Target: a transcriptional regulator from Flavobacteriales (possibly one domain of it), sequence MALVEKLGVHLENREQLAPVAARILSYIILTGKKGSTFEDLVTILCASKSTISTHLNHLQDLNKIQYFTKVGDRKKVFYHKKRYHNSAYG
Binder: a nanobody, numbered sequentially along its chain, starting sequence QVQLQESGGGLVQAGGSLRLSCTYSGQKSSIFTMGWFRQAPGKERETVATIFISGGAAQYADAVKGRFTISRDNAKDTVYLEMNSLKPEDTAVYYCASPVIERGRSPTLNWGQGTQVTVSS

Predicted starting complex, target first:
């Protein structure tokens, strides 16, 4: 739990994200390949569905997250999109 | 395990003020977010306000923006909800909650018992 907040503060400052958006992204990063559902994010952040939806849309527009749909229950599962490092000059 | 206890509810006239407290105990290091929720009779429980314990950033439902303030005092293991300009529509049982993460399971909320707020017209 404390790691979500520490990374969230870092992302807020480095990526210039709103506080809720930064914690959403932090939690999604820390979930790894399993990802997070919308309902899990609402629960973890203790925030309204509309607040979570707004910030998820924003993070998708910034290309920070993507989702896949679970077979059977049709829930979206959000995961972190890694930015490619251009190894040609790195 | 974290235990949550609300206090500060009561009967107040419209336009009045109340301050709710949520004291938490137990495995406090697991707490990252605290929320205030409310449930009026016959309605679903809804989010009122949220705070991130370490950083202090807060979020509010539209219906309470400008009237309610969530805050924390980490030295006292307490989160507050200051309610001003109360309306009869604010009448509800108010609960504090924090998320619980269990390995291999979806997170759930740990709830307090609730405290009644009644706003008379």
């Amino acid at each position: 739990m404390a790691l979500v907040e520490k990374l969230g503060v870092h992302l807020e400052n480095r990526e210039q994200l709103a506080p809720v958006a930064a914690r959403i992204l932090s939690y999604i990063i820390l979930t790894g390949k399993k990802g997070s559902t919308f309902e899990d994010l609402v629960t973890i952040l203790c925030a309204s569905k509309s607040t979570i939806s707004t910030h998820l849309n924003h993070l998708q527009d910034l290309n920070k997250i993507q989702y896949f749909t679970k077979v059977g229950d049709r829930k979206k599962v959000f995961y972190h999109k890694k930015r490619y490092h251009n190894s040609a000059y790195g | 395990q974290v235990q949550l206890q609300e206090s500060g509810g009561g009967l107040v006239q419209a336009g009045g003020s109340l301050r709710l407290s949520c004291t938490y105990s137990g495995q406090k290091s697991s707490i990252f977010t605290m929320g205030w929720f409310r449930q009026a009779p016959g309605k679903e429980r809804e989010t009122v306000a949220t705070i991130f314990i370490s950083g202090g950033a807060a979020q509010y439902a539209d219906a309470v923006k400008g009237r309610f303030t969530i805050s924390r005092d980490n030295a006292k293991d307490t989160v507050y909800l200051e309610m001003n300009s109360l309306k009869p529509e604010d009448t509800a049982v108010y609960y504090c909650a924090s998320p619980v993460i269990e390995r291999g399971r979806s997170p759930t909320l740990n709830w307090g018992q609730g405290t009644q707020v009644t706003v008379s017209s």
Every structure and every binding outcome here is computed from a modelled interface, not measured in a laboratory.

Q: What's the likely effect of p.Ala97Thr plus p.Gly104Lys, both in CDR3? In the parent, Ala97 only grazes the target's Cys46, and Gly104 only grazes its Lys34.

A: Likely no real change, so the parent stays. Thr97 still just grazes Cys46, and Lys104 finds no lasting partner. Neither position does much at the interface before or after, which probably explains the flat prediction.

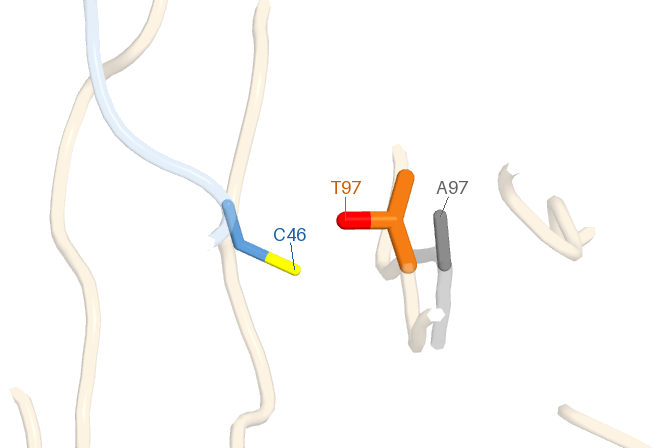
Close-up of p.Ala97Thr near the target's Cys46, with the old side chain gray, the new one orange and target residues blue. These views use one predicted model apiece and draw its polar contacts as dashes; the text follows the consensus of the predictions, so the two can differ.

Q: Before I put p.Phe32Val and p.Gly35Leu on the order sheet, tell me: do they hurt binding to the target? Both sit in CDR1. Phe32 lies against the target's Met1, Val4, Glu5, Arg23 and Ile44; Gly35 comes near Cys46 only lightly.

A: Yes, predicted binding suffers badly, and the parent stays. The model gives no trustworthy placement for this mutant, so new contacts can't be read. The added bulk at position 35 may be a problem, but the two swaps aren't separated.

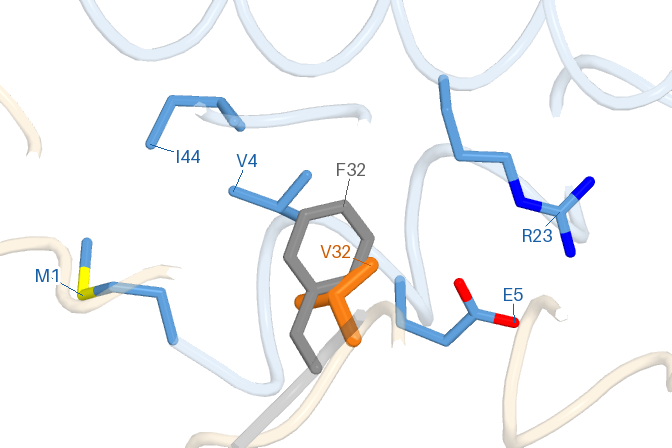
Close-up of p.Phe32Val, with the target's Met1, Val4, Glu5, Arg23 and Ile44.

Q: Is binding to the target diminished in the p.Gly55Tyr, p.Ala57Ser, p.Pro99Asn, p.Ser106Gly variant? In CDR2, Gly55 hydrogen-bonds to the target's Glu5 through its own backbone, and Ala57 rests on Pro19. In CDR3, Pro99 rests on Ile44, and Ser106 lies loosely near Asp40.

A: Yes, it is predicted to be diminished, and the parent stays. The model can't place this mutant reliably. Polar Asn99 may suit greasy Ile44 poorly, but with four swaps at once the blame can't be assigned.

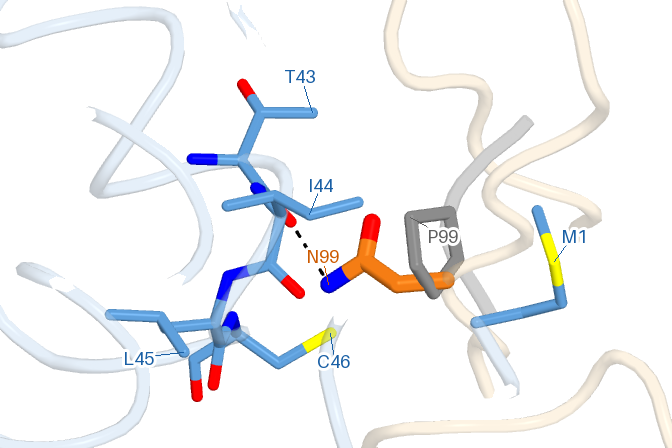
Close-up of p.Pro99Asn, with the target's Met1, Thr43, Ile44, Leu45 and Cys46.

Q: What's the likely effect of p.Gly35Asp in CDR1 with p.Leu109Ile in CDR3? Gly35 has only a light touch on the target's Cys46, while Leu109 sits against Thr43.

A: Likely a large loss in binding; the parent stays. No dependable pose emerges. Asp35 brings a negative charge where there was no side chain, a plausible cause, though Ile109 could contribute.

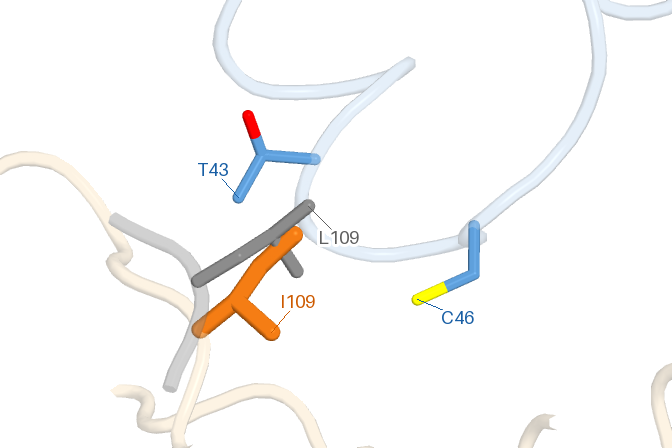
Close-up of p.Leu109Ile, with the target's Thr43 and Cys46.

Q: Before I put p.Ser54Arg, p.Pro99Val, p.Ser106Gly and p.Pro107Val on the order sheet, tell me: do they hurt binding to the target? Ser54, in CDR2, contacts the target's Glu5. In CDR3, Pro99 contacts Ile44, Ser106 skims Asp40, and Pro107 contacts Asp40 and Thr43.

A: Yes, predicted binding suffers heavily, and the parent stays. The modelled placement is too uncertain to show what the new residues touch. Arg54 could in principle attract Glu5, yet the mutant still fails in the prediction, and nothing shows which swap is responsible.

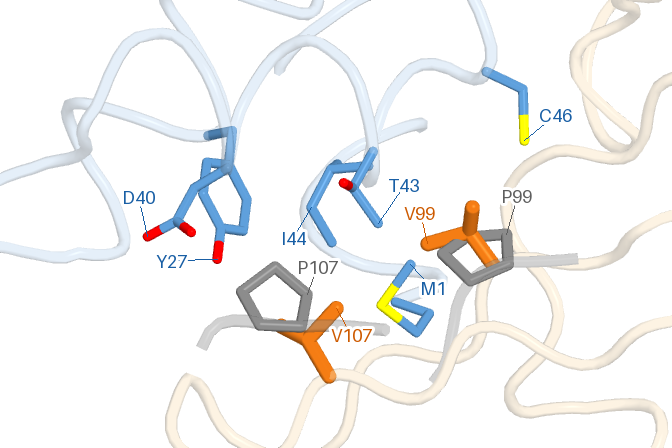
Close-up of p.Pro107Val and p.Pro99Val, the variant laid onto the earlier design's pose, with the target's Met1, Tyr27, Asp40, Thr43, Ile44 and Cys46.

Q: Is binding to the target diminished in the p.Ser54Leu variant? Ser54 is in CDR2, against the target's Glu5.

A: No; it is predicted to be enhanced, a plain gain. Leu54 keeps Glu5 and adds Lys6. The larger side chain probably covers more of the target, including the carbon chain of that lysine. This is the only swap made, so the gain is its own. Leu54 joins the parent.

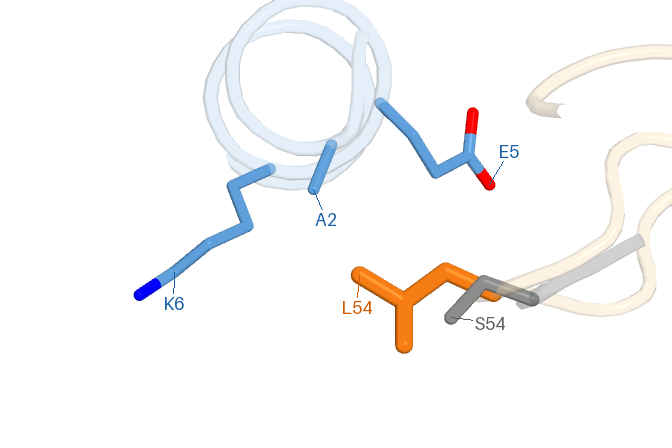
Close-up of p.Ser54Leu, with the target's Ala2, Glu5 and Lys6.

Q: What's the likely effect of p.Gln59Tyr in CDR2 with p.Leu109Ile in CDR3? Gln59 lies on the target's Val20, and Leu109 on Thr43.

A: Likely a loss in binding; the parent stays. Tyr59 keeps Val20, adds Ala47 and hydrogen-bonds to the backbone of Leu45, while Ile109 keeps Thr43. But the pose shifts and Leu54 loses Lys6, which may offset those additions.

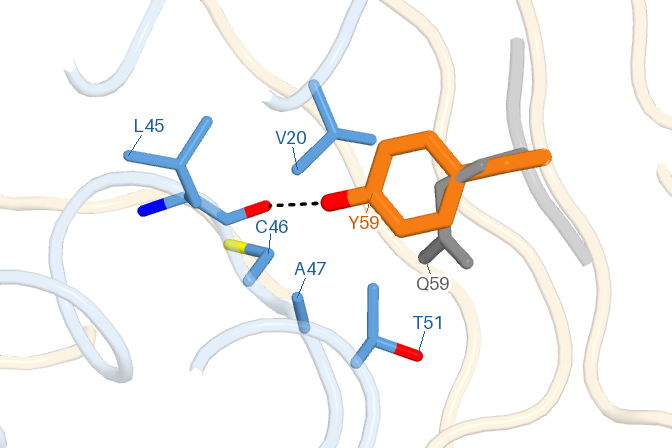
Close-up of p.Gln59Tyr, with the target's Val20, Leu45, Cys46, Ala47 and Thr51.

Q: Before I put p.Phe32Lys on the order sheet, tell me: does it hurt binding to the target? In the parent, this CDR1 phenylalanine touches the target's Met1, Val4 and Ile44.

A: Yes, predicted binding suffers badly, and the parent stays. The pose can't be trusted, so Lys32's contacts are unknown. The likely reason is charge: a lysine is poorly suited to a greasy patch. This swap is tested alone, so the loss belongs to it.

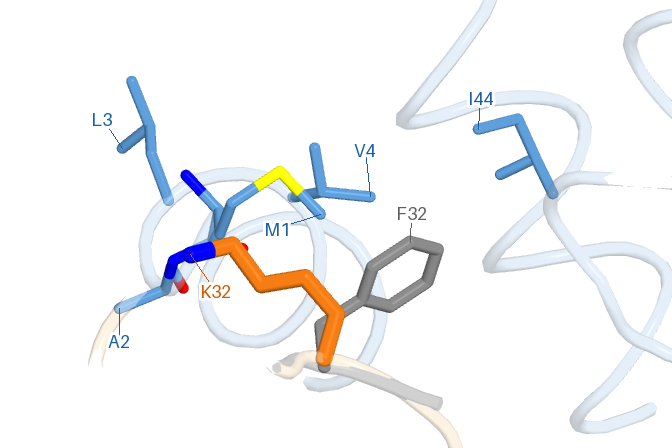
Close-up of p.Phe32Lys, the variant laid onto the earlier design's pose, with the target's Met1, Ala2, Leu3, Val4 and Ile44.

Q: Is binding to the target diminished in the p.Phe52Ile, p.Ile101Leu variant? Phe52, in CDR2, spans the target's Pro19, Val20, Arg23 and Leu45. Ile101, in CDR3, meets Met1 and Ile44.

A: No, it is predicted to be undiminished, but no better either, so the parent stays. The binder settles in a different pose: Ile52 meets Tyr27 and Ile44, and Leu101 meets Ala22. One set of greasy contacts seems to replace another.

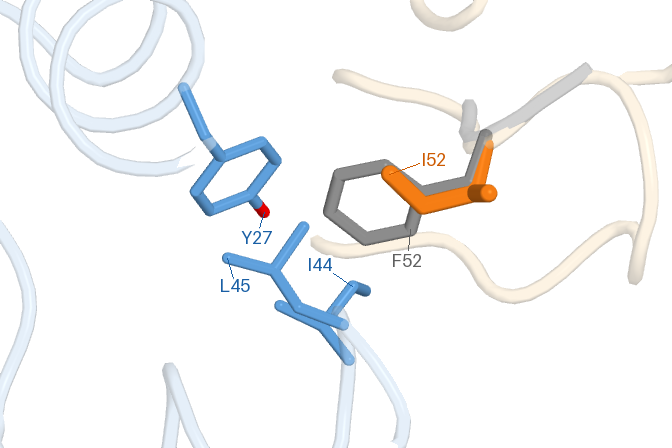
Close-up of p.Phe52Ile, the old binder laid onto the new pose, with the target's Tyr27, Ile44 and Leu45.

Q: What's the likely effect of p.Thr33Ile in CDR1 with p.Phe52Leu in CDR2? Thr33 hydrogen-bonds to the backbone of the target's Ile44 and touches Leu45 and Cys46. Phe52 covers Pro19, Val20, Arg23 and Leu45.

A: Likely a loss in binding; the parent stays. The pose changes again, with Ile33 on Tyr27 and Leu30, and Leu52 on Ile44 alone. Leu52's smaller footprint may matter, but the swaps aren't separated.

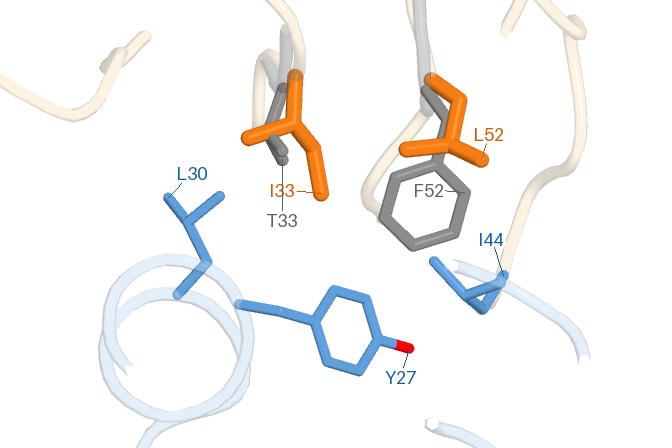
Close-up of p.Phe52Leu and p.Thr33Ile, the old binder laid onto the new pose, with the target's Tyr27, Leu30 and Ile44.

Q: Before I put p.Thr33Leu on the order sheet, tell me: does it hurt binding to the target? Thr33 still has its hydrogen bond to Ile44's backbone and its contacts with Leu45 and Cys46.

A: Yes, predicted binding suffers, and the parent stays. The binder moves to another pose, where Leu33 meets the target's Ser26, Tyr27 and Leu30. Leucine can't make the threonine's side-chain hydrogen bond, but the change of pose may matter more.

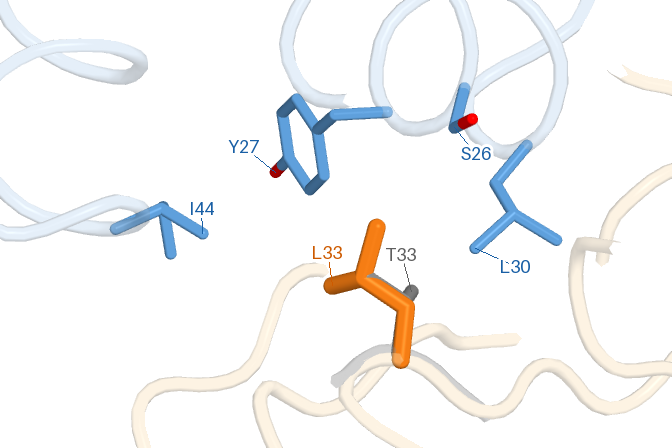
Close-up of p.Thr33Leu, the old binder laid onto the new pose, with the target's Ser26, Tyr27, Leu30 and Ile44.

Q: Is binding to the target diminished in the p.Thr33Ser variant? The starting contacts are the same: a hydrogen bond to Ile44's backbone, plus Leu45 and Cys46.

A: Yes, it is predicted to be greatly diminished, and the parent stays. Ser33 hydrogen-bonds to the target's Ser26 and touches Tyr27, in a different pose. Serine keeps the hydroxyl but lacks threonine's methyl group, so a hydroxyl alone seems insufficient here.

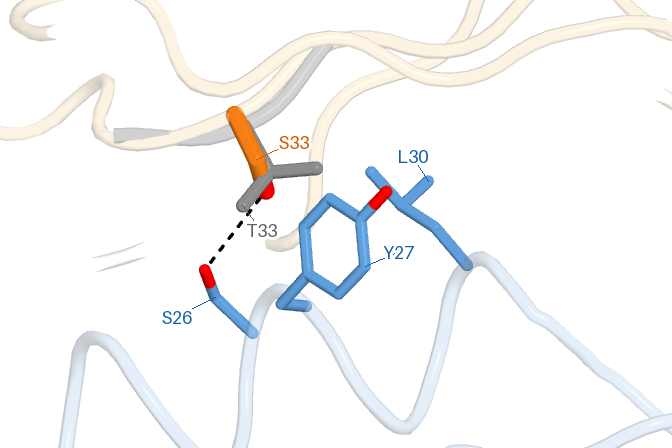
Close-up of p.Thr33Ser, the old binder laid onto the new pose, with the target's Ser26, Tyr27 and Leu30.

Q: What's the likely effect of p.Thr50Met, p.Phe52Gln, p.Pro107Arg and p.Thr108Ser? In CDR2, Thr50 hydrogen-bonds to the backbone of the target's Cys46 and also packs there; Phe52 covers Pro19, Val20, Arg23 and Leu45. In CDR3, Pro107 touches Asp40 and Thr43, and Thr108 just reaches Thr43.

A: Likely a large loss in binding; the parent stays. No reliable pose is available. Polar Gln52 is a weaker match for a mostly greasy surface, one possible reason among four swaps.

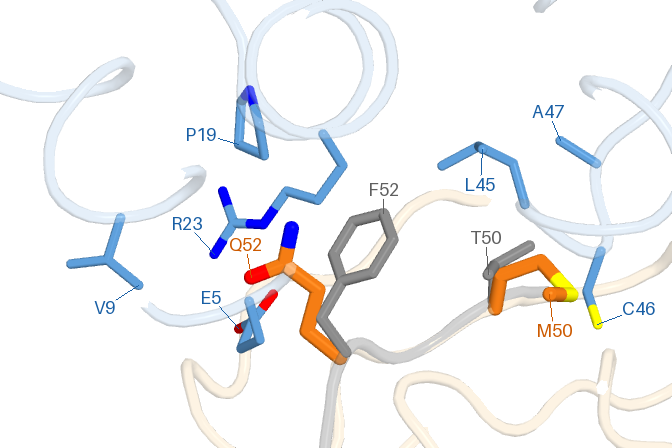
Close-up of p.Phe52Gln and p.Thr50Met, the variant laid onto the earlier design's pose, with the target's Glu5, Val9, Pro19, Arg23, Leu45, Cys46 and Ala47.

Q: Before I put p.Phe52Tyr and p.Pro99Ile on the order sheet, tell me: do they hurt binding to the target? Phe52, in CDR2, covers Pro19, Val20, Arg23 and Leu45; Pro99, in CDR3, rests on Ile44.

A: Yes, predicted binding suffers, and the parent stays. Tyr52 meets Glu5, Pro19 and Arg23 but leaves Val20 and Leu45, while Ile99 trades Ile44 for Cys46. Thr33 also loses its packing on Leu45 and Cys46. Those losses may outweigh new contacts made by Phe32 and Ile101.

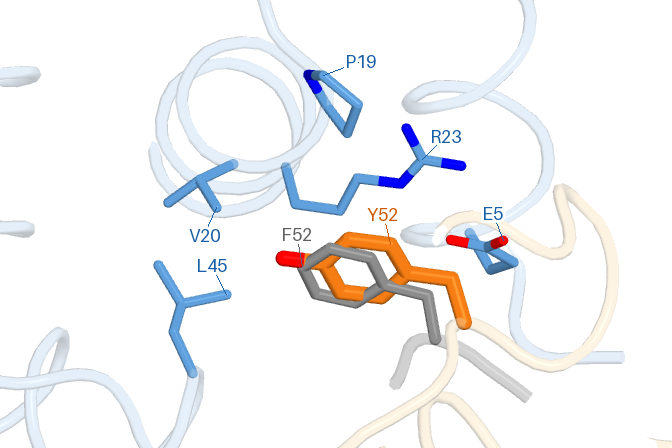
Close-up of p.Phe52Tyr, with the target's Glu5, Pro19, Val20, Arg23 and Leu45.

Q: Is binding to the target diminished in the p.Gly104Ser, p.Pro107Phe variant? Both are in CDR3: Gly104 skims the target's Lys34, and Pro107 touches Asp40 and Thr43.

A: Yes, it is predicted to be diminished, and the parent stays. Ser104 has no steady contact. Phe107 keeps both old neighbors and adds Tyr27 and Ile44, but elsewhere Thr50 loses its hydrogen bond to Cys46's backbone and Ile101 loses Met1. The larger ring may cost more than it brings.

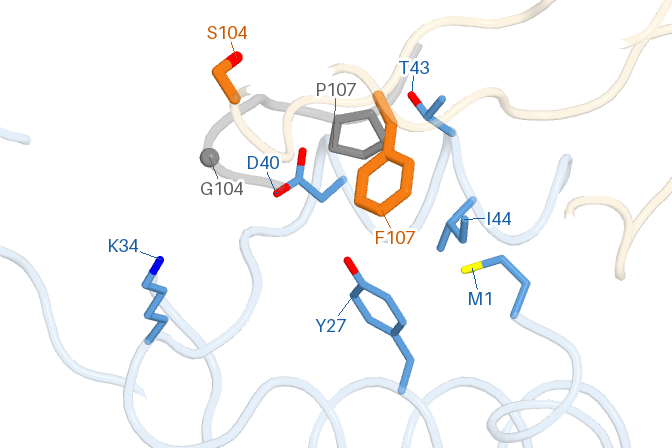
Close-up of p.Pro107Phe and p.Gly104Ser, with the target's Met1, Tyr27, Lys34, Asp40, Thr43 and Ile44.

Q: What's the likely effect of p.Glu102Lys with p.Ser106Arg, both in CDR3? Glu102 has no steady contact with the target, and Ser106 only brushes Asp40.

A: Likely a gain in binding, a plain one. Arg106 forms a salt bridge with Asp40, a natural pairing of opposite charges, though it also sits near the like-charged Lys75. Lys102 still touches nothing steadily, and Pro107 gives up Thr43. The salt bridge is the likelier source, but the swaps aren't separated. Both enter the parent.

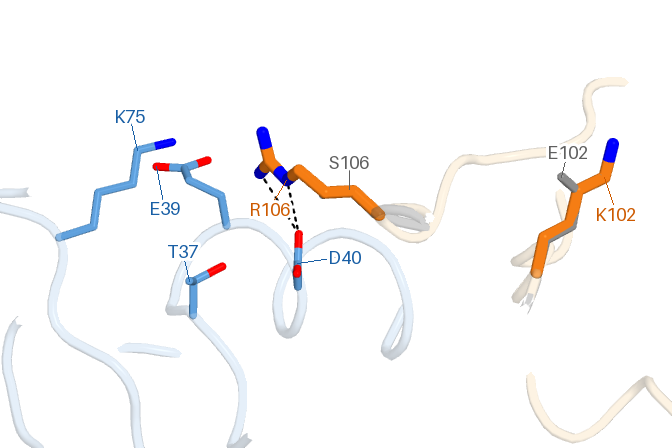
Close-up of p.Ser106Arg and p.Glu102Lys, with the target's Thr37, Glu39, Asp40 and Lys75.

Q: Before I put p.Phe52Tyr, p.Leu54Tyr, p.Gln59Leu and p.Pro107Arg on the order sheet, tell me: do they hurt binding to the target? In CDR2, Phe52 covers Pro19, Val20, Arg23 and Leu45, Leu54 covers Glu5 and Lys6, and Gln59 covers Val20. In CDR3, Pro107 touches Asp40 and Ile44.

A: Yes, predicted binding suffers badly, and the parent stays. New contacts do appear: Tyr52 hydrogen-bonds to Leu45's backbone, Tyr54 reaches Val9, Leu59 adds Ala47 and Thr51, and Arg107 hydrogen-bonds to Tyr27. But Arg106 loses its salt bridge with Asp40, perhaps because a second arginine now crowds the same spot.

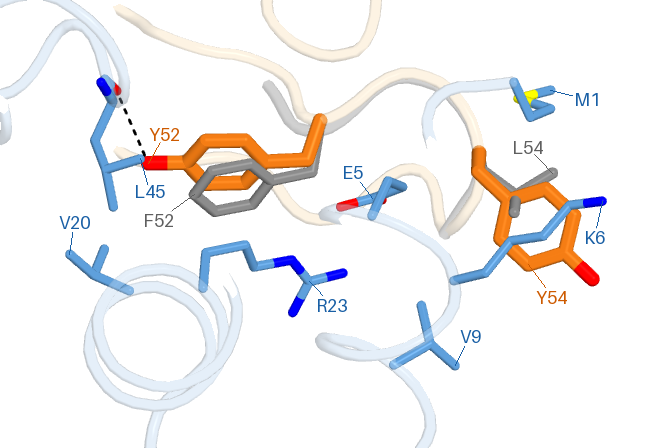
Close-up of p.Phe52Tyr and p.Leu54Tyr, with the target's Met1, Glu5, Lys6, Val9, Val20, Arg23 and Leu45.

Q: Is binding to the target diminished in the p.Phe32Gly, p.Thr33Leu, p.Gly55Ser, p.Ala57Ser variant? In CDR1, Phe32 touches Met1, Val4, Glu5 and Ile44; Thr33 hydrogen-bonds to Ile44's backbone and touches Leu45 and Cys46. In CDR2, Gly55's backbone hydrogen-bonds to Glu5, and Ala57 rests on Pro19.

A: No; it is predicted to be enhanced, again plainly. Gly32 barely reaches Ala2 and Glu5, but Leu33 stays on Leu45 and Cys46. Ser55 keeps the backbone bond and adds hydrogen bonds to Glu5 and Arg23; Ser57 stays on Pro19. Those added polar bonds may help, though no single swap earns the credit. All four enter the parent.

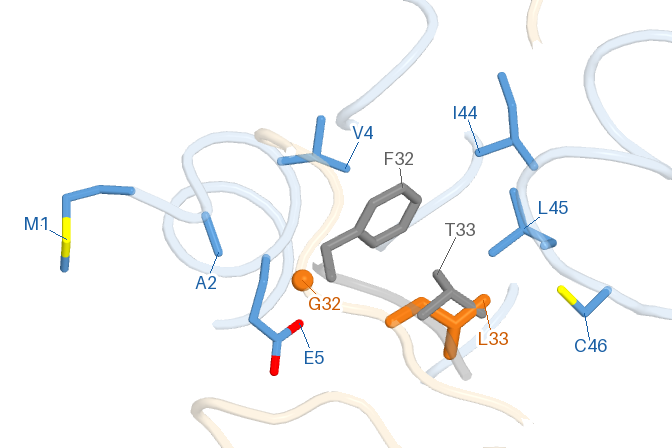
Close-up of p.Thr33Leu and p.Phe32Gly, with the target's Met1, Ala2, Val4, Glu5, Ile44, Leu45 and Cys46.

Q: Which design finishes as the overall best?

A: This last mutant, carrying seven swaps: p.Phe32Gly, p.Thr33Leu, p.Ser54Leu, p.Gly55Ser, p.Ala57Ser, p.Glu102Lys and p.Ser106Arg. It is predicted to be far better than the start, with moderate confidence in its modelled interface.
Final sequence: QVQLQESGGGLVQAGGSLRLSCTYSGQKSSIGLMGWFRQAPGKERETVATIFILSGSAQYADAVKGRFTISRDNAKDTVYLEMNSLKPEDTAVYYCASPVIKRGRRPTLNWGQGTQVTVSS

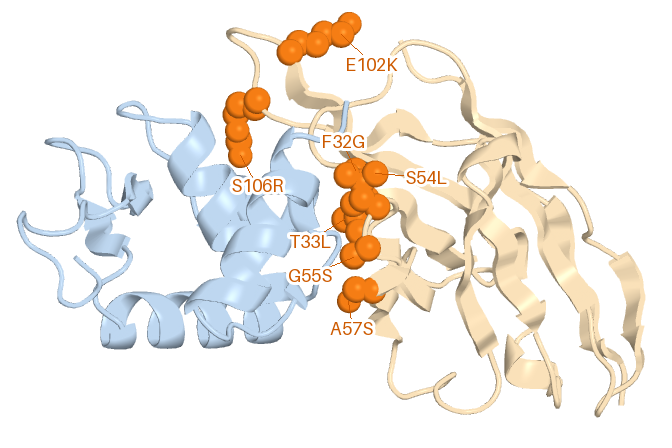
The whole final complex, target pale blue and binder pale orange, with side chains that differ from the start as orange spheres.

Q: What does this target want from a binder, as far as the predictions go?

A: They favor a greasy core edged with well-placed polar groups. At position 54, leucine over Glu5 and Lys6 is the clearest lesson, because it gains alone. At 52, phenylalanine is worth keeping: no replacement beats it, though isoleucine, alongside Leu101, holds level. At 106, arginine facing Asp40 looks favorable, and at 55, serine near Glu5 and Arg23 does too, but both arrive with other swaps.

Position 33 depends on its surroundings: leucine loses alone yet belongs to a winning set, while serine alone loses badly. At 32, avoid lysine; glycine is tolerated in the final combination. Keep Gly35, Thr50, Gln59, Pro99, Pro107 and Leu109, since every mutant that changes them is predicted to be worse, though none of those swaps is tested alone. Above all, don't judge a swap by its new contacts only: several mutants gain contacts at the changed position and are still predicted to bind less well.